Side-chain choices for a nanobody against a YCII-related protein

The binder covers a largely helical patch, bordered by a loop and a strand, on a YCII-related domain-containing protein from Nocardioidaceae. Acidic side chains lie beside nonpolar ones on this surface.

Target sequence: MALVAVVYAYNDLPDVRAEHLDAHRGFLGSQDTLVLSGPTSDGSALLVFEGEIATVEAILDDDPFLAAGLIKERRIFEWTPVLGSWKSQLGL

Starting nanobody (VHH) sequence: QLQLVESGGGLVQAGGSLRLSCTASGSVYRMGWFRQGPGKEREFVAYINVKSGFTYYADSVKGRFTISRDNAKNTLYLQMNSLKSEDTAVYYCAADRRSTGGYEVWGKGTRVTVSS

This is the structural model for those sequences.
Amino acid sequence: MALVAVVYAYNDLPDVRAEHLDAHRGFLGSQDTLVLSGPTSDGSALLVFEGEIATVEAILDDDPFLAAGLIKERRIFEWTPVLGSWKSQLGL
Amino acid sequence: QLQLVESGGGLVQAGGSLRLSCTASGSVYRMGWFRQGPGKEREFVAYINVKSGFTYYADSVKGRFTISRDNAKNTLYLQMNSLKSEDTAVYYCAADRRSTGGYEVWGKGTRVTVSS
Repeated sequence: MALVAVVYAYNDLPDVRAEHLDAHRGFLGSQDTLVLSGPTSDGSALLVFEGEIATVEAILDDDPFLAAGLIKERRIFEWTPVLGSWKSQLGL
Repeated sequence: QLQLVESGGGLVQAGGSLRLSCTASGSVYRMGWFRQGPGKEREFVAYINVKSGFTYYADSVKGRFTISRDNAKNTLYLQMNSLKSEDTAVYYCAADRRSTGGYEVWGKGTRVTVSS
């Protein structure tokens, strides 16, 4: 199964983020193909999905964060893990 | 170039209704309504995914406003019921025709004034 990595860059809208955070987390938690998701120290977010770019893009079009205008840019990549202690645990 | 044209704004008494329209000149994937009240920052109102029909609303308008779309006319609507004075704002239609995640195209806005 291929992996897709997504990086969110946010607009600086902390009140918007706070208002829609619960809906965003509920949305992501309902996605069966979401492998891992979390904030990065620079204020971005990294999300990893199983699947293909087009499918992940369509899923994320319904993210409350995107709907509310919080997303400045989303970058979507196919990602091929080559090394790492978690590689076998993810079945790669 | 994609253009968005809003219409339907006006003066209405509190408790009244208005319907806003936004006509797009080309294909869009995602559309939304935003508003900016006097002395305030622009805020999100409502969203629709053109393909899936999924909708999402700001808490302040949920249950009172309904976003919808007529695909044949390439037109987005915002039905606003039970209007309050705090709904007074310039309302903007916005769209994203690319997969970058941002609202790239904005209309000029239509003014809604709710008098008490």

All structures and binding effects here are computed, not measured. Numbering runs sequentially along each chain and follows no antibody scheme. Each design makes one edit to the baseline, the best binder so far, which at first is the starting nanobody.

What would you expect Y to H at position 47 to do to binding, if anything?

Prediction: Probably weaken it greatly. Binder Y47, at the edge of CDR2, hydrogen-bonds to the backbone of target D61 and rests against target A67. Histidine keeps the packing but loses the bond, plausibly because it is too short.

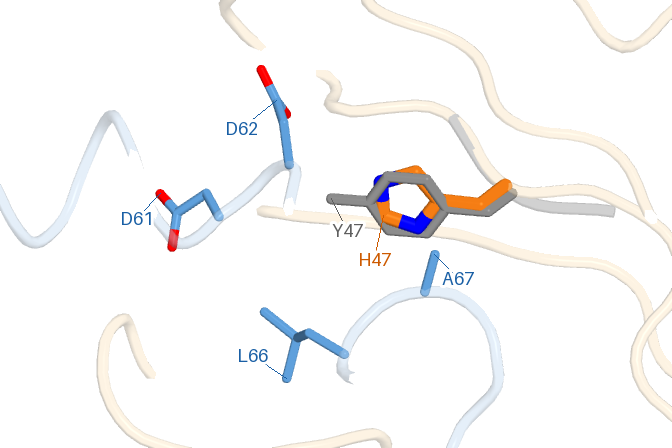
Y to H at position 47, with the old side chain gray, the new one orange, and target D61, D62, L66 and A67 blue. These views use one predicted model apiece and draw its polar contacts as dashes; the discussion ignores those that don't recur across predictions.

Does T to K at position 100 loosen the binder's hold?

Prediction: No, the hold is about the same. This CDR3 residue pairs with target R74 through a hydrogen bond between backbones, which lysine also supplies. Binder Y29 gains contact with target D61, without evident benefit.

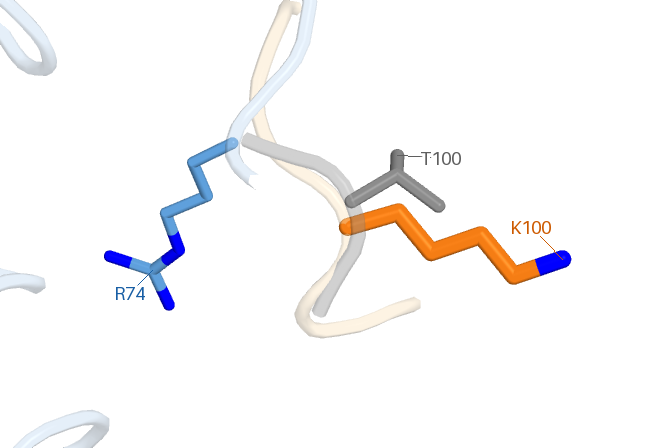
T to K at position 100, with target R74.

Is the design with Y to M at position 56 predicted to be the better binder?

Prediction: No, it is worse. Binder Y56, just past CDR2, hydrogen-bonds to target H20 and lies against H20, A23, P64 and A67. Methionine retains only P64 and A67, suggesting that the phenol is needed to span the patch. Binder F44 also leaves target H20.

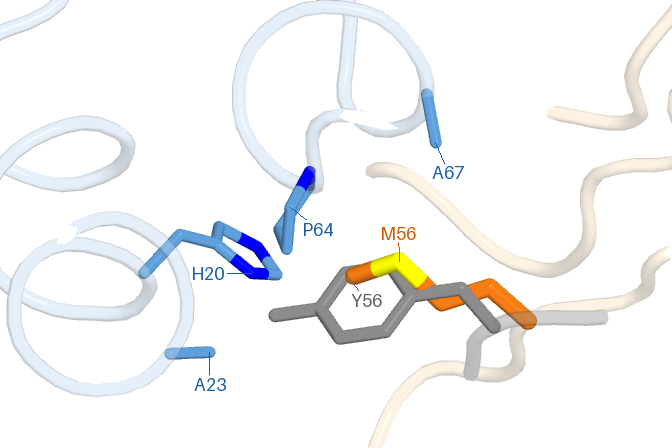
Y to M at position 56, with target H20, A23, P64 and A67.

Does the design with S to H at position 99 outperform the baseline?

Prediction: No, they perform alike. Histidine preserves serine's hydrogen bond to target E57 and adds packing there, while a backbone hydrogen bond to target R74 disappears. The gain and loss may cancel.

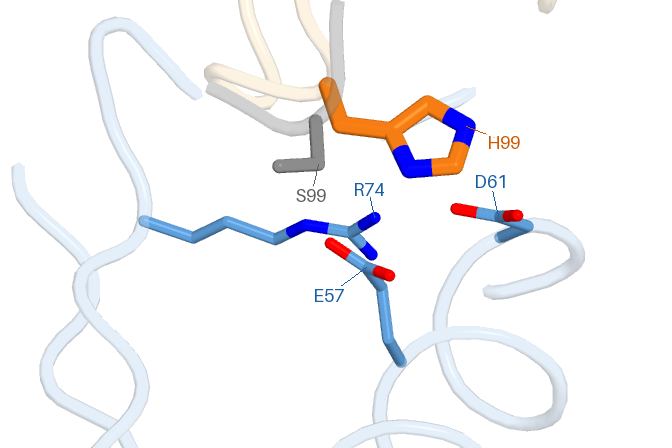
S to H at position 99, with target E57, D61 and R74.

How would you expect Y to I at position 47 to affect binding?

Prediction: Probably weaken it sharply. Isoleucine has no hydroxyl to replace tyrosine's bond to the backbone of target D61. That is a possible cause, but the modelled complex is too uncertain to show new contacts.

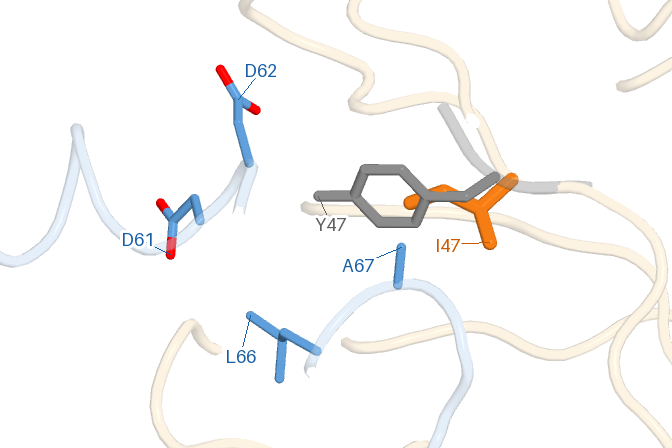
Y to I at position 47, with target D61, D62, L66 and A67.

Does R to Y at position 30 reduce the hold on the target?

Prediction: No, the hold becomes firmer, and this design is the new baseline. In CDR1, both side chains lie against target D61 and L66. Elsewhere, binder Y47 gains a hydrogen bond to target D62, while binder N49 and R98 settle against target D62 and E57, respectively. Binder S99 loses its backbone bond to target R74. The ring may help its neighbours seat better overall.

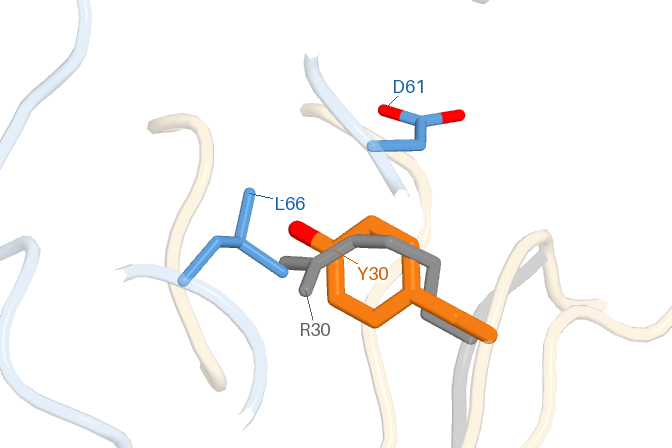
R to Y at position 30, with target D61 and L66.

Is T to D at position 100 predicted to give a better binder?

Prediction: No, a far worse one. The backbone bond to target R74 survives, but binder Y30, F34 and Y47 lose contacts with target D61, G69 and D62, respectively. Since lysine is tolerated, negative charge near an acidic surface may be responsible.

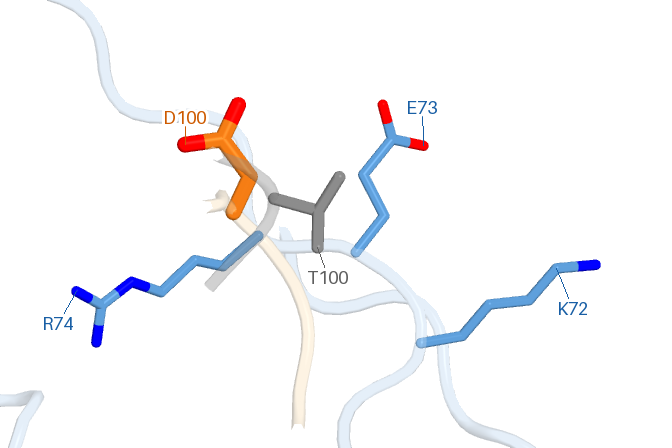
T to D at position 100, with target K72, E73 and R74.

Does Y to S at position 29 improve on the baseline?

Prediction: No, the two are comparable. Either CDR1 side chain only grazes target D61, so there seems little to lose locally. Contacts shift elsewhere without clear cost, including loss of the salt bridge between binder R98 and target E57.

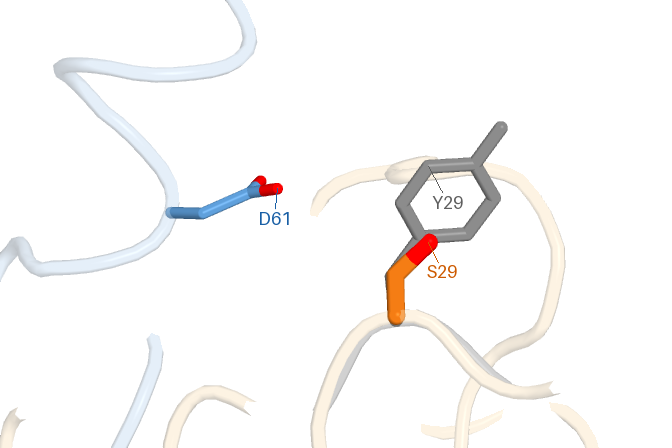
Y to S at position 29, with target D61.

What is F to E at position 54 likely to do to binding strength?

Prediction: Probably lower it greatly. Binder F54, in CDR2, rests against target D62. Glutamate would replace that ring with a like charge beside the aspartate. Repulsion is only an inference, since this design cannot be placed reliably on the target.

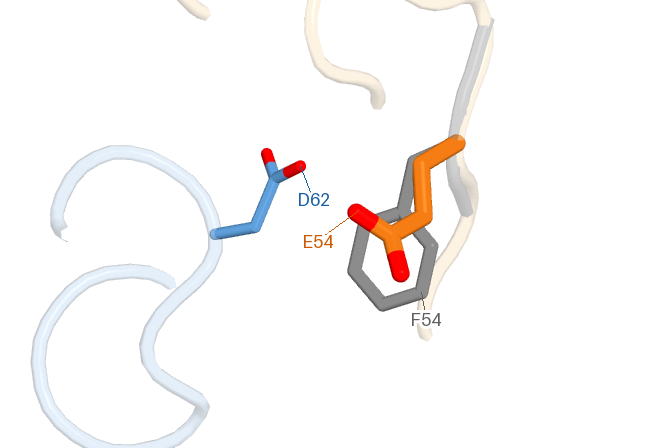
F to E at position 54, with the variant laid onto the earlier design's pose beside target D62.

Does R to W at position 98 weaken the binder's grip?

Prediction: Yes, the grip is reduced. Binder R98, in CDR3, forms salt bridges with target E57 and D61, though it also approaches the positive target R74. Tryptophan finds no lasting contact. Binder S99 gains hydrogen bonds, while binder T100 loses its backbone pairing, suggesting that the loop shifts around the bulky ring.

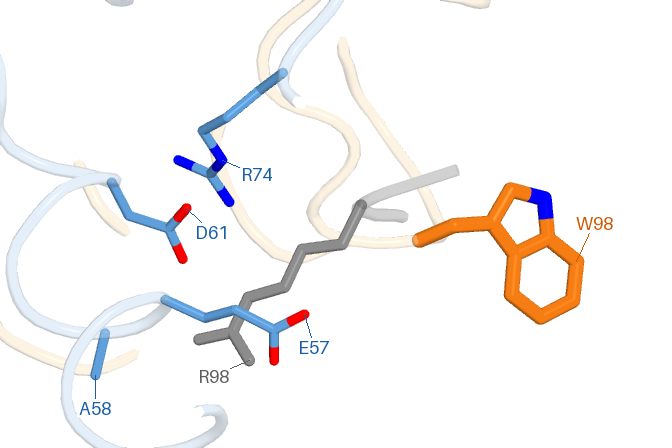
R to W at position 98, with target E57, A58, D61 and R74.

Is the design with Y to H at position 56 expected to bind better?

Prediction: No, far worse. Like methionine, histidine keeps target P64 and A67 but loses target H20 and A23. An aromatic ring alone seems insufficient without tyrosine's reach and hydroxyl.

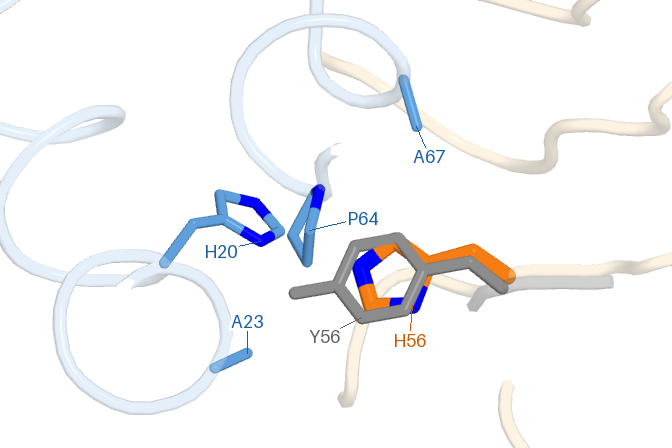
Y to H at position 56, with target H20, A23, P64 and A67.

Does the design with R to K at position 98 outperform the baseline?

Prediction: No, they perform alike. Lysine keeps the charge but makes no stable target contact, while binder S99 gains hydrogen bonds to target D61 and the backbone of target E57. Arginine's salt bridges appear dispensable.

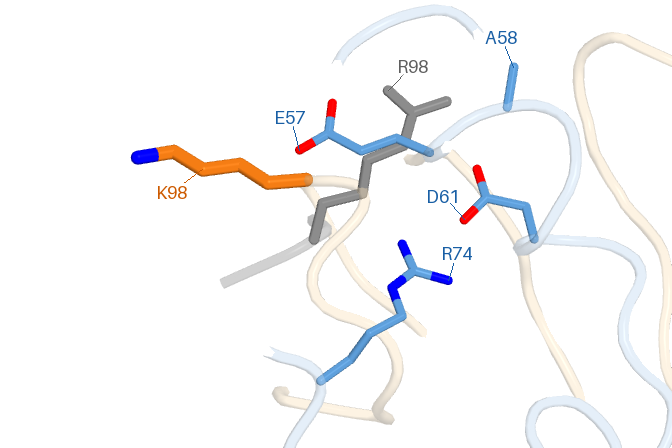
R to K at position 98, with target E57, A58, D61 and R74.

What effect on binding, if any, would you expect from Y to V at position 47?

Prediction: Probably a large loss. In this baseline, tyrosine hydrogen-bonds to both target D62 and the backbone of target D61. Valine's short, nonpolar side chain can do neither, a plausible cause, although no dependable bound arrangement emerges.

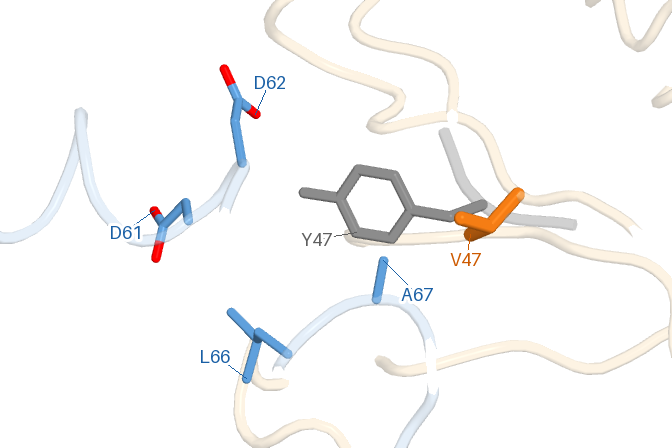
Y to V at position 47, with target D61, D62, L66 and A67.

Does T to S at position 100 reduce how well the binder holds on?

Prediction: No, the hold is essentially unaffected. Serine keeps the backbone pairing with target R74, so threonine's methyl group appears to contribute little.

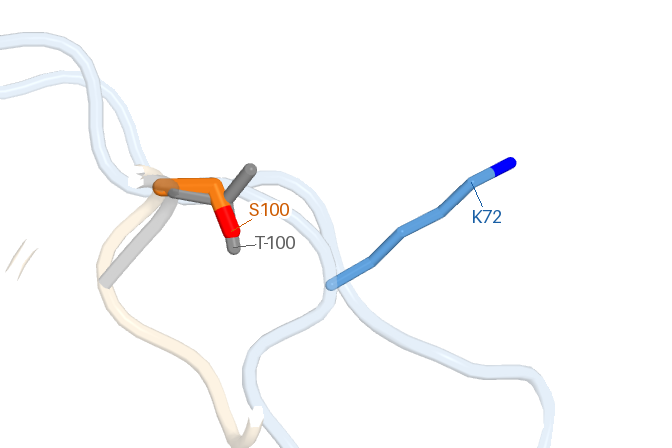
T to S at position 100, with target K72.

Is Y to P at position 103 predicted to make the better binder?

Prediction: No, a comparable one. Binder Y103, in CDR3, hydrogen-bonds to the backbone of target A67 and lies against A67 and G69, whereas proline only brushes G69. New hydrogen bonds may compensate, from binder Y30 to that same backbone and from binder Y29 to target D61.

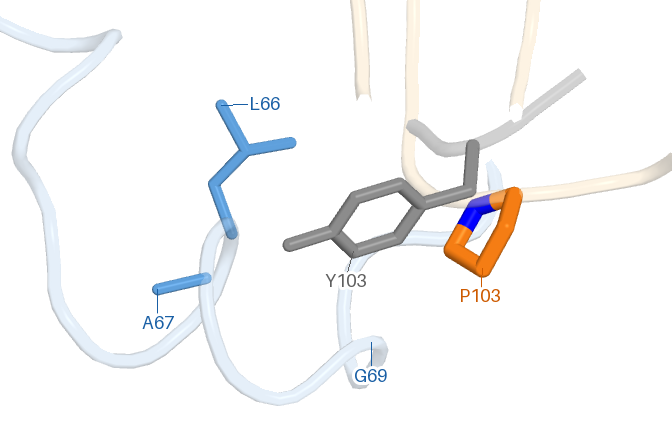
Y to P at position 103, with target L66, A67 and G69.

Does R to G at position 98 beat the baseline at binding?

Prediction: No, they are about level. Glycine gives up the salt bridges to target E57 and D61, while binder S99 gains bonds to target D61 and R74. With both glycine and lysine tolerated, tryptophan's penalty more likely reflects its bulky ring than the missing bridges.

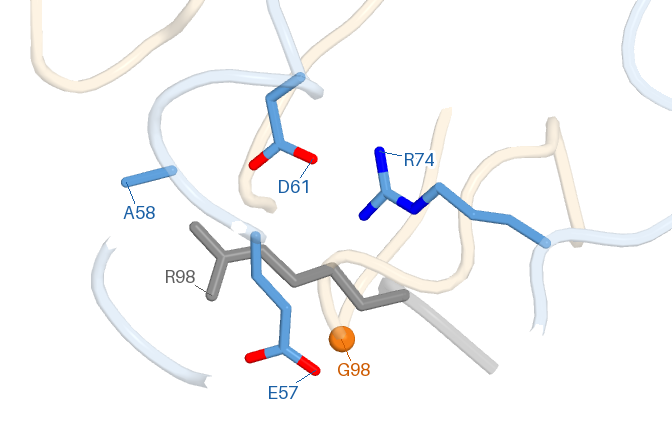
R to G at position 98, with target E57, A58, D61 and R74.

What would you expect Y to W at position 47 to do to binding?

Prediction: Probably weaken it greatly. Tryptophan is aromatic but larger, and lacks the hydroxyl available for bonding to target D61 and D62. The design's placement is uncertain, but together with histidine, isoleucine and valine it suggests a need for tyrosine's particular shape and polar tip.

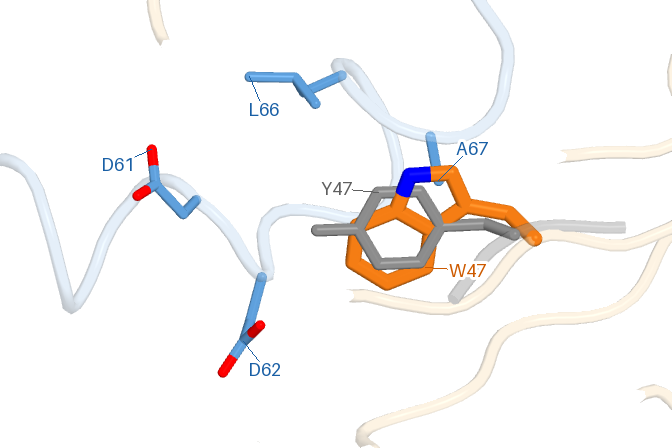
Y to W at position 47, with target D61, D62, L66 and A67.

Does D to A at position 96 loosen the hold on the target?

Prediction: No, the hold becomes firmer, and the edit joins Y30 in the baseline. Neither residue, near the start of CDR3, steadily touches the target. Binder Y29 gains a hydrogen bond and packing with target D61, and binder Y47 meets target L66, while binder Y30, F34 and F44 lose some packing. Removing a negative charge may suit the acidic surface or reshape the loop, but the contacts do not settle the cause.

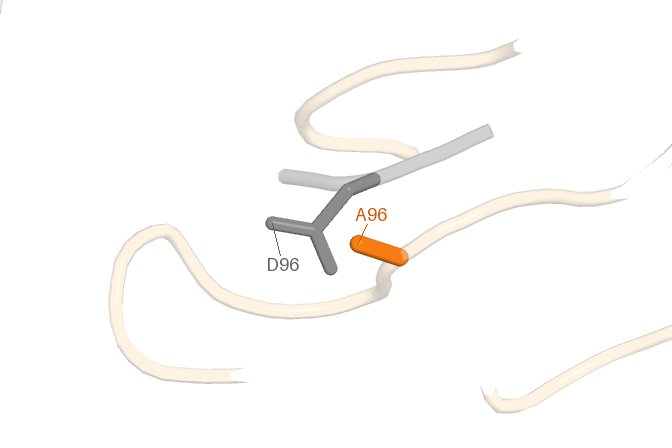
D to A at position 96, with no target residue close enough to draw.

On this baseline, is Y to S at position 29 predicted to give the better binder?

Prediction: No, a worse one. Binder Y29 now hydrogen-bonds to target D61 and packs against it, and serine does neither. Binder S99 also loses target E57, and binder G102 loses its backbone pairing with target K72. The previously neutral edit probably costs more because tyrosine is now engaged.

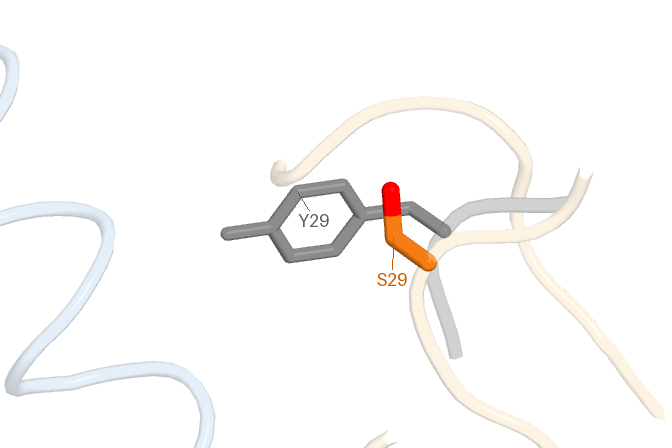
Y to S at position 29, with the old binder laid onto the new pose and no target residue close enough to draw.

The best design overall carries R to Y at position 30 and D to A at position 96. It is predicted to bind far better than the start, with a confidently modelled interface.

Final sequence: QLQLVESGGGLVQAGGSLRLSCTASGSVYYMGWFRQGPGKEREFVAYINVKSGFTYYADSVKGRFTISRDNAKNTLYLQMNSLKSEDTAVYYCAAARRSTGGYEVWGKGTRVTVSS

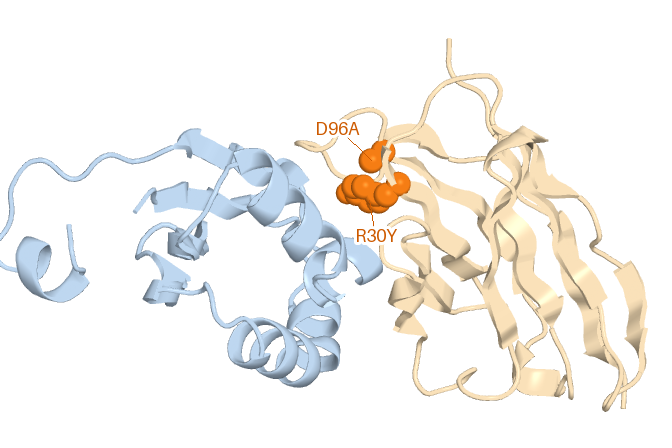
The whole final complex, with the target pale blue, the binder pale orange, and side chains that differ from the start as orange spheres.

Against this target, the predictions most strongly favor tyrosine at binder positions 47 and 56. The first bonds to the backbone of target D61 and packs against target L66 and A67, while the second spans target H20, A23, P64 and A67. They also favor binder F54 against target D62, binder Y30 against target L66, alanine over aspartate at position 96 and, once that alanine is present, binder Y29 against target D61.

Binder position 100 meets the target strand through its backbone and accepts threonine, serine or lysine. Lysine or glycine at 98, histidine at 99 and proline at 103 are also tolerated individually, although any such tolerance may change with the baseline. The predictions favor avoiding acidic side chains at binder positions 54 and 100, tryptophan at 98, and replacement of the tyrosines at 47 and 56.